The starting design is a 68-residue helical minibinder set against a DUF1440 domain-containing protein from Mucilaginibacter. All structures and binding outcomes described here come from computation, not from measurement.

The target sequence, which may be a single domain of the protein: MKTKEILAGGITGTTFMTLFSYLISLADGENFSEPERLGQLAGRLIPKLDKQQSQALGWLGHYGVGLLFALVYVELWRRGKLKPDLKTNLWLGGLSGLLAVVVWKATFKMHPLPPSLSFNKYYLQLVPAHLVFAVFAGIGYQILKRTNHVTDHQ

The starting binder: MDIYKYINENASEEVYDLYKQYQYIRYLRLKEKNPGLKGIDLLIAFYRSMSPESDKEAIEFIKEKLAQ

Modelled complex:
């Protein structure tokens, strides 16, 4: 049961986060898609990966990280003191976005062939992208929690 | 000139693709010469074998392919 909630939250949150970053990329004219940048970094690091394999790995890693975030969020929500409401989820998203900025900055600094990217713009969009993630992860969690509650009573 | 500076100064999808092609060729050569190296150990050896000479070969490979 907990696994379905993590999947619902993580897939929903990651999908809408990715859509947000895509829309920012269209508006700015530069690619800020997290899964595509992750795939690019993987392909530049591992010589045997072709472009399609690298992008597949980037997308799998992106959703994998989203599921890890959702696991943490679901634990916090199920343990009781945090409600999956808008205010709480904006705080979770903000903290997650700041963490993502730190992680991405470290990743670009350590990578032997980082992209030519407007890094400050990328980091600025990461925070609102994770606000979107947390809000929609909460929606996905609540929808499936309601479904499980009804099913368990039946 | 090192390969990272060359790539940054000549950044394009085609240049990155050609560099990837060269790196795969070098990876296969290393694998053939070291049949006992696999997985992460081969990847580490691949990076440890990078040199100014391999950078020069990479740049020459890219330039030659672009001229075709």

Helices 2 and 3 of the binder gather around the target stretch from G43 to L49, where a helix runs into a loop. Binder K20 hydrogen-bonds to the backbone of target G43, I46, P47 and L49, and binder Y47 to that of target L45. Binder Y16, Y24, Y27, L43 and F46 lie along the same stretch. On a second target loop, P112 and L113 meet binder Y4 from helix 1, and L113 also touches binder I7 and Y19.

## Round 1: Y47→F

Y47→F, in binder helix 3, is predicted to impair binding severely. The tyrosine rests on target L45 and hydrogen-bonds to its backbone, while the variant cannot be placed reliably. Phenylalanine lacks only the hydroxyl, which suggests that this bond matters.

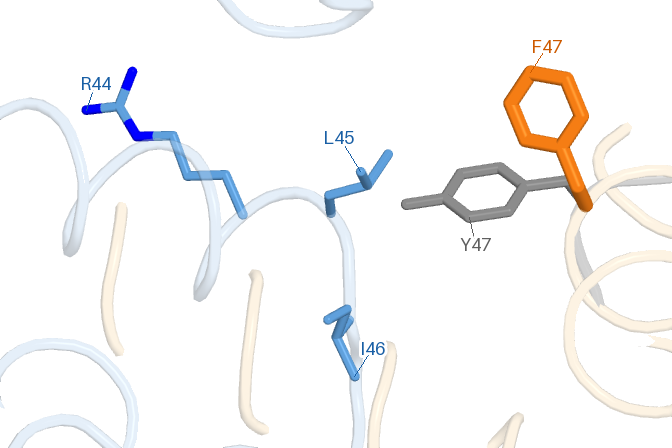
Y47→F overlaid on the earlier pose, with the old side chain gray, the new one orange and target R44, L45 and I46 blue. Only one of the repeated predictions is pictured each time, with dashes for its possible hydrogen bonds; the text goes by what most predictions agree on, which may be fewer bonds.

## Round 2: Y24→D

With Y24→D in helix 2, predicted binding is weaker than for the starting design. The ring lies against target K48, and no dependable pose emerges without it. Aspartate could in principle pair with lysine, but a broad surface against the lysine's carbon chain seems more useful.

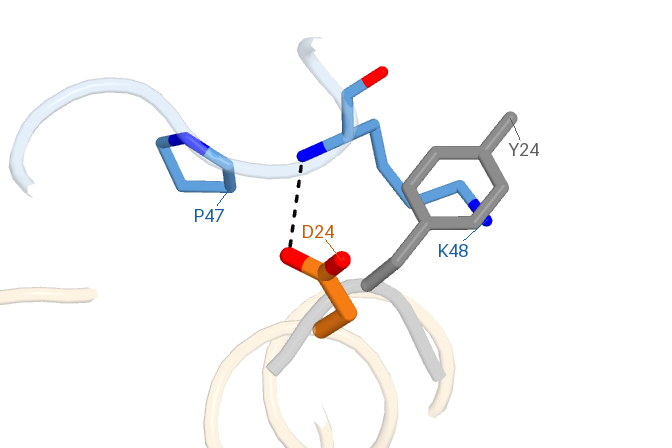
Y24→D beside target P47 and K48.

## Round 3: E13→R

The predicted effect of E13→R, a charge reversal in helix 2, is strongly negative. The glutamate has no persistent contact with the target and the variant's placement is uncertain, so contacts do not explain the loss.

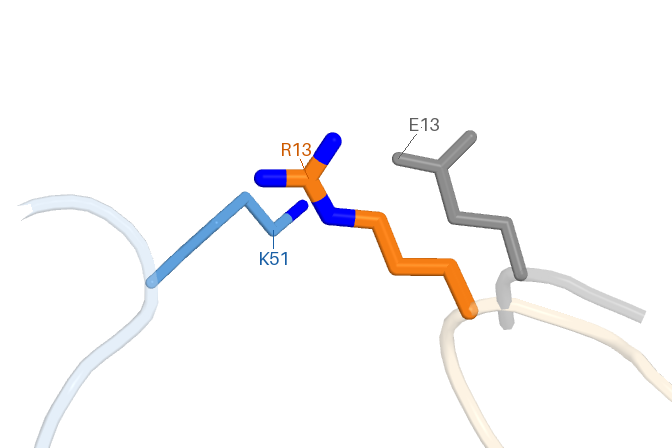
E13→R shown with target K51.

## Round 4: K20→V

K20→V in helix 2 is predicted to destabilize the complex greatly. Lysine touches target P47 and donates hydrogen bonds to the surrounding backbone. The variant has no clear pose, probably because short, nonpolar valine can neither reach those carbonyls nor bond to them.

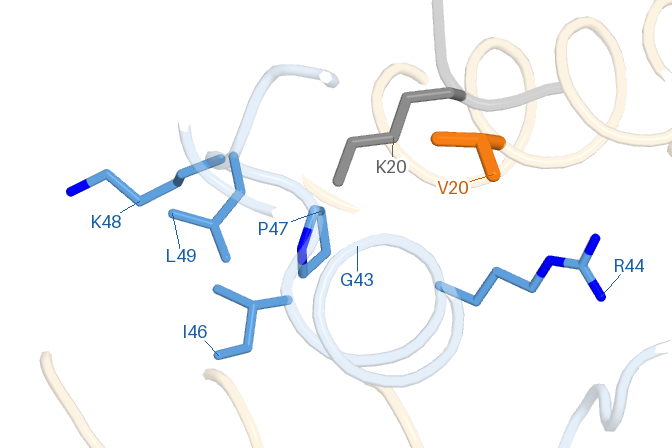
K20→V with target G43, R44 and I46 through L49.

## Round 5: Y47→E

The Y47→E variant is expected to be a much weaker binder, and how it would sit is unresolved. Glutamate offers neither a ring to cover target L45 nor a donor for its backbone carbonyl. Alongside the phenylalanine result, this points to a need for the tyrosine hydroxyl.

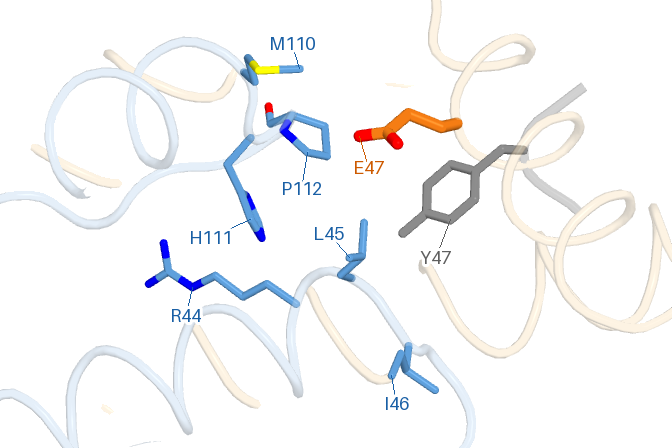
Y47→E with target R44 through I46 and M110 through P112.

## Round 6: Y19→W

Y19→W in helix 2 is predicted to impair binding, leaving the starting design as the incumbent. Tyrosine leans on target L113, whereas the variant lacks a trustworthy pose. The larger indole may fit poorly where binder Y4 and I7 share the same leucine.

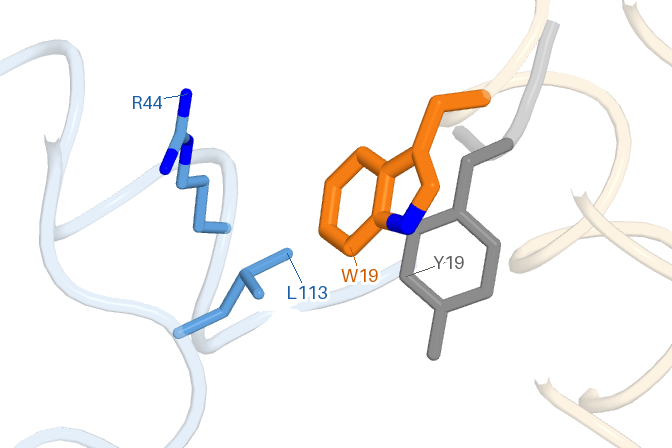
Y19→W near target R44 and L113.

## Round 7: N8→K

N8→K in helix 1 is predicted to improve binding, and the variant becomes the incumbent. Neither asparagine nor lysine holds a consistent contact with the target in these models, so the contacts leave the gain unexplained.

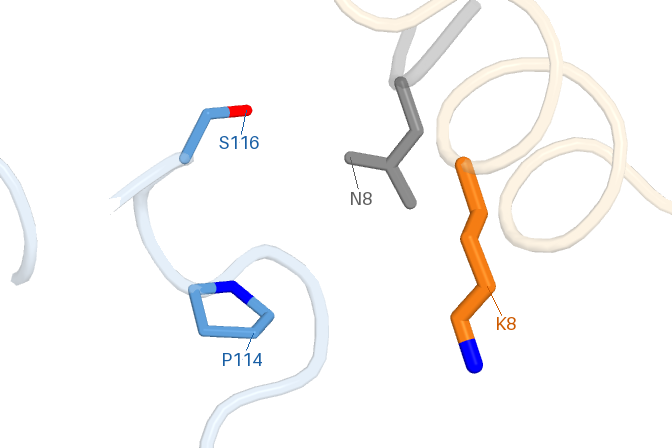
N8→K shown with target P114 and S116.

## Round 8: Y4→L

Predicted binding is far weaker when Y4→L is added to the new incumbent. The tyrosine in helix 1 covers target P112 and L113, and the variant finds no settled position. Leucine is also hydrophobic, so the flat ring's shape may be what counts.

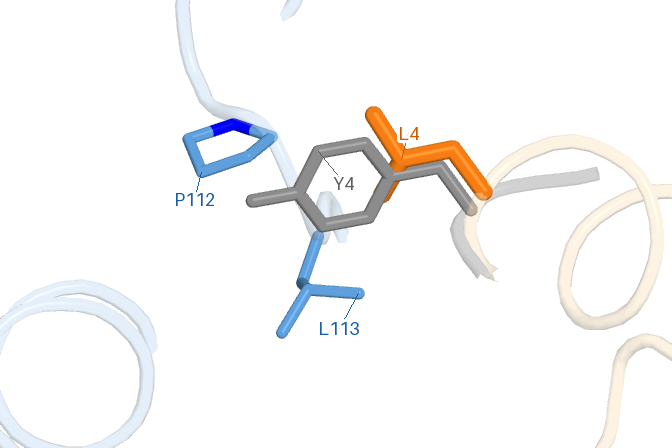
Y4→L beside target P112 and L113.

## Round 9: K20→Q

K20→Q has a large negative predicted effect. In the incumbent, lysine touches target G43 and P47 while making its backbone hydrogen bonds; the variant's contacts cannot be assigned with confidence. Glutamine can donate hydrogen bonds but, like valine, is shorter and neutral, suggesting that the site needs reach, positive charge or both.

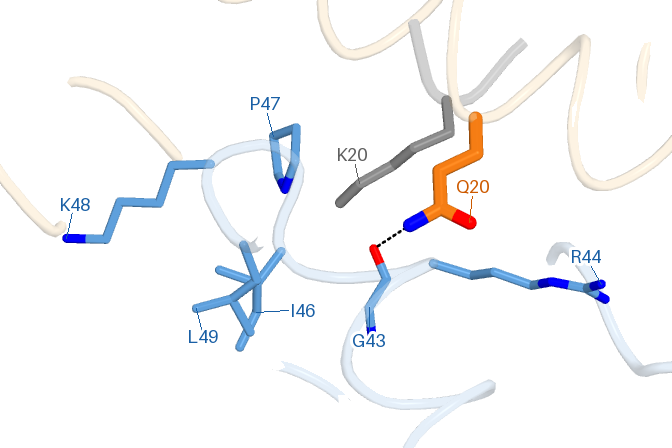
K20→Q with target G43, R44 and I46 through L49.

## Round 10: Y4→A

Y4→A is predicted to destabilize the complex sharply. No reliable arrangement replaces the tyrosine's contacts with target P112 and L113. A lone methyl group presumably leaves much of that nonpolar patch uncovered.

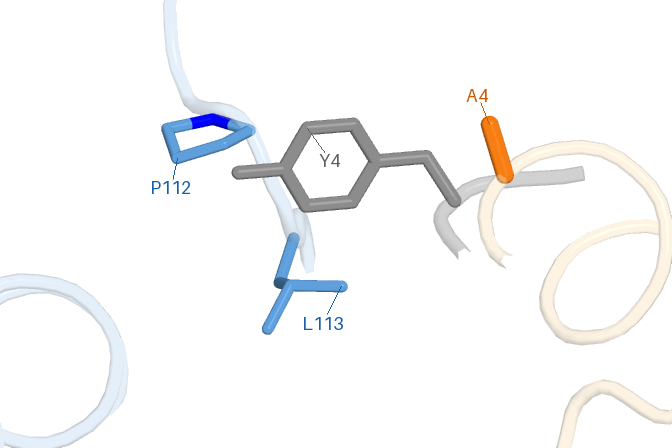
Y4→A with target P112 and L113.

## Round 11: Y4→W

With Y4→W, the design is expected to be a far weaker binder, and its pose is in doubt. Aromatic rings often stack well on proline, but tryptophan apparently cannot reproduce tyrosine's fit over target P112 and L113, perhaps because of its bulk.

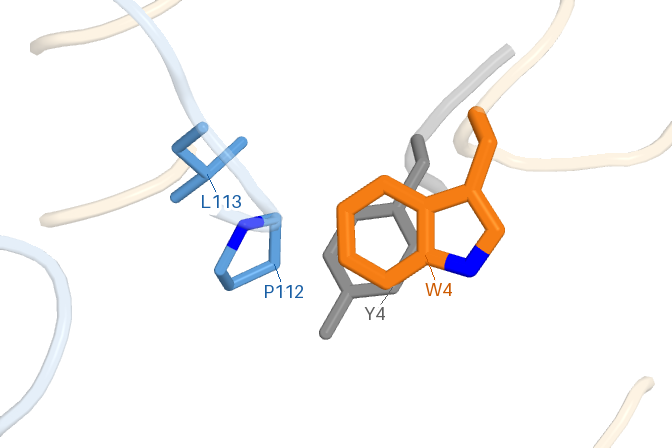
Y4→W next to target P112 and L113.

## Round 12: L43→W

L43→W in helix 3 is predicted to impair binding heavily. Leucine nestles against target I46 and P47, a good nonpolar match. The variant cannot be positioned with any certainty, and the indole may crowd this part of the loop.

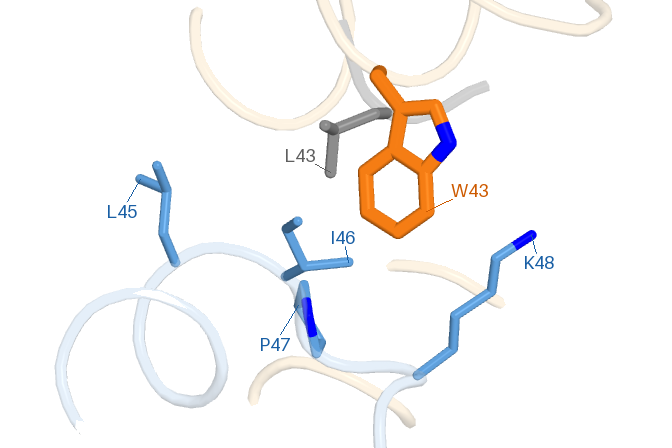
L43→W with target L45, I46, P47 and K48.

## Round 13: Y4→E

For Y4→E, predicted binding is much weaker, and the incumbent still carries only N8→K. The variant yields no convincing pose, and a carboxylate is a poor partner for nonpolar target P112 and L113. Since leucine, alanine and tryptophan also lose, the preference seems specific to tyrosine's shape or hydroxyl.

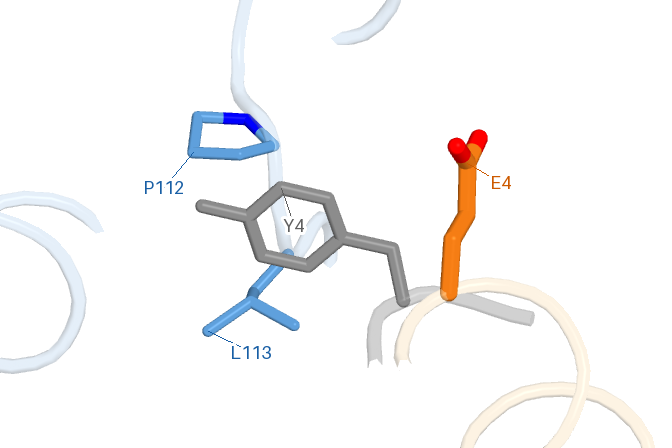
Y4→E overlaid on the earlier pose, with target P112 and L113.

## Round 14: F46→Y

F46→Y in helix 3 is predicted to stabilize the complex and joins N8→K in the incumbent. Both rings sit on target P47, and the added hydroxyl shows no hydrogen bond to the target.

Elsewhere, binder K8 gains a hydrogen bond to the backbone of target P112, and binder Q23 comes against target P47. Binder Y16 loses a hydrogen bond to the backbone of target P114, and binder K20 stops packing against P47. The benefit may come from this readjustment.

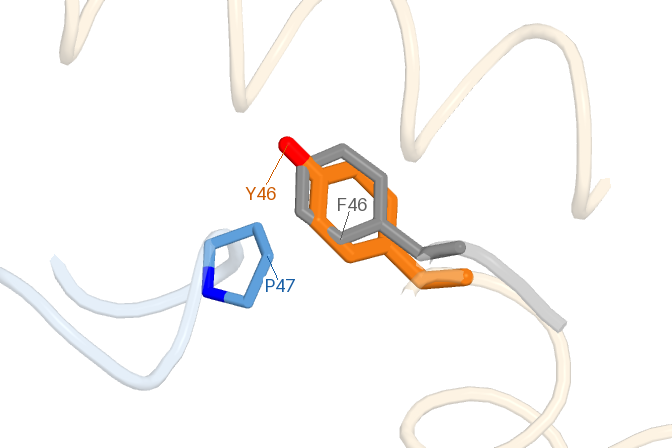
F46→Y beside target P47.

## Round 15: Y16→H

The predicted effect of Y16→H in helix 2 is positive, and the mutation is carried forward. Tyrosine touches target R44 and L113, while histidine keeps only R44; binder Q23 also leaves target P47. The smaller ring may sit more comfortably beside the arginine, but the contacts alone do not account for the gain.

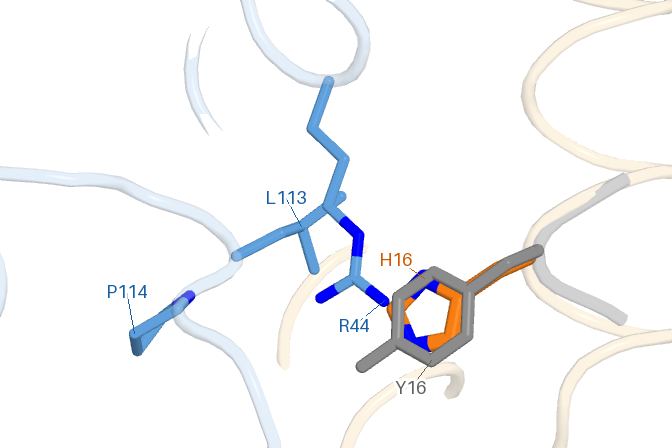
Y16→H with target R44, L113 and P114.

## Round 16: H16→Q

H16→Q is predicted to impair binding greatly, so histidine stays. Where histidine lies against target R44, glutamine hydrogen-bonds to it, and also touches target S116 and bonds to its backbone.

The binder shifts as well. Its E13 forms a salt bridge with target R37, and its D17 and K20 pack against target K51 and G43, respectively. Lost are the bonds from binder K8 and K20 to the backbone of target P112 and P47, and the contact of binder L43 with target I46. The new interactions apparently fail to compensate for a looser hold on both loops.

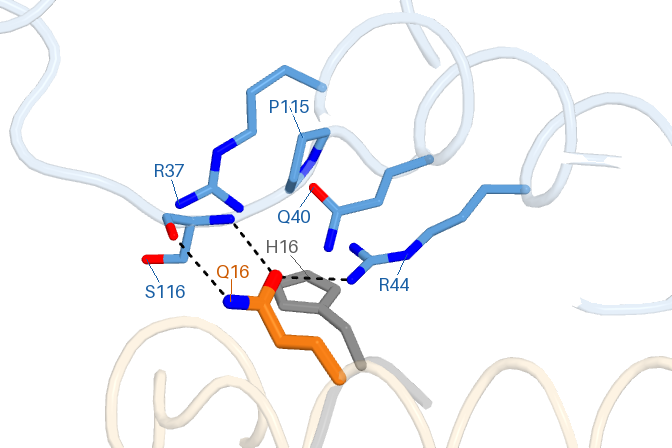
H16→Q with the old binder overlaid on the new pose, showing target R37, Q40, R44, P115 and S116.

## The best design

The best design is the incumbent from round 15, N8→K/Y16→H/F46→Y. It is expected to be a much stronger binder than the start, and its interface is modelled with confidence.

Its sequence: MDIYKYIKENASEEVHDLYKQYQYIRYLRLKEKNPGLKGIDLLIAYYRSMSPESDKEAIEFIKEKLAQ

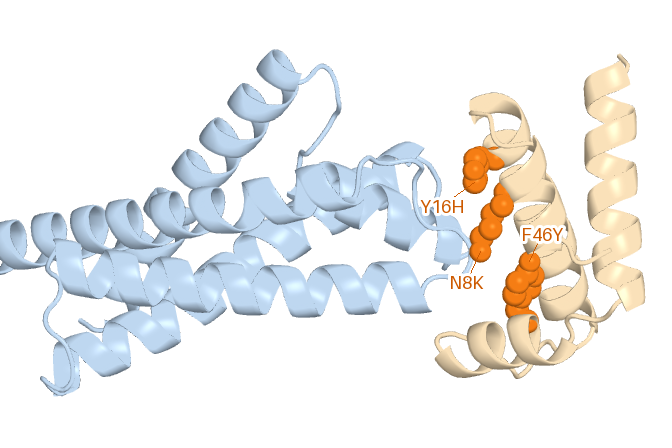
The whole final complex, with the target pale blue, the binder pale orange and the side chains changed from the start as orange spheres.

## What this target wants

The predictions favor a binder that satisfies the target's exposed backbone and fits closely around its P47 and P112 loops. The clearest polar anchors are binder K20, a long, charged donor to the backbone around target P47, and binder Y47, whose hydroxyl reaches the backbone of target L45. In the final model, binder K8 also bonds to the backbone of target P112, and binder D17 forms a salt bridge with target K51, although no round tests D17.

For packing, they favor tyrosines at binder positions 4 and 19 over target L113, tyrosine at 24 along target K48, and leucine at 43 and tyrosine at 46 against target P47. At binder position 16, beside target R44, histidine fares better than tyrosine or glutamine.

The predictions argue against shorter, neutral residues at binder position 20, removing the hydroxyl at 47, replacing Y4, putting tryptophan at 19 or 43, and trading interface tyrosines for acids. They also disfavor arginine at 13, even though the original residue makes no lasting contact, and new hydrogen bonds that come at the expense of the established hold on the two loops.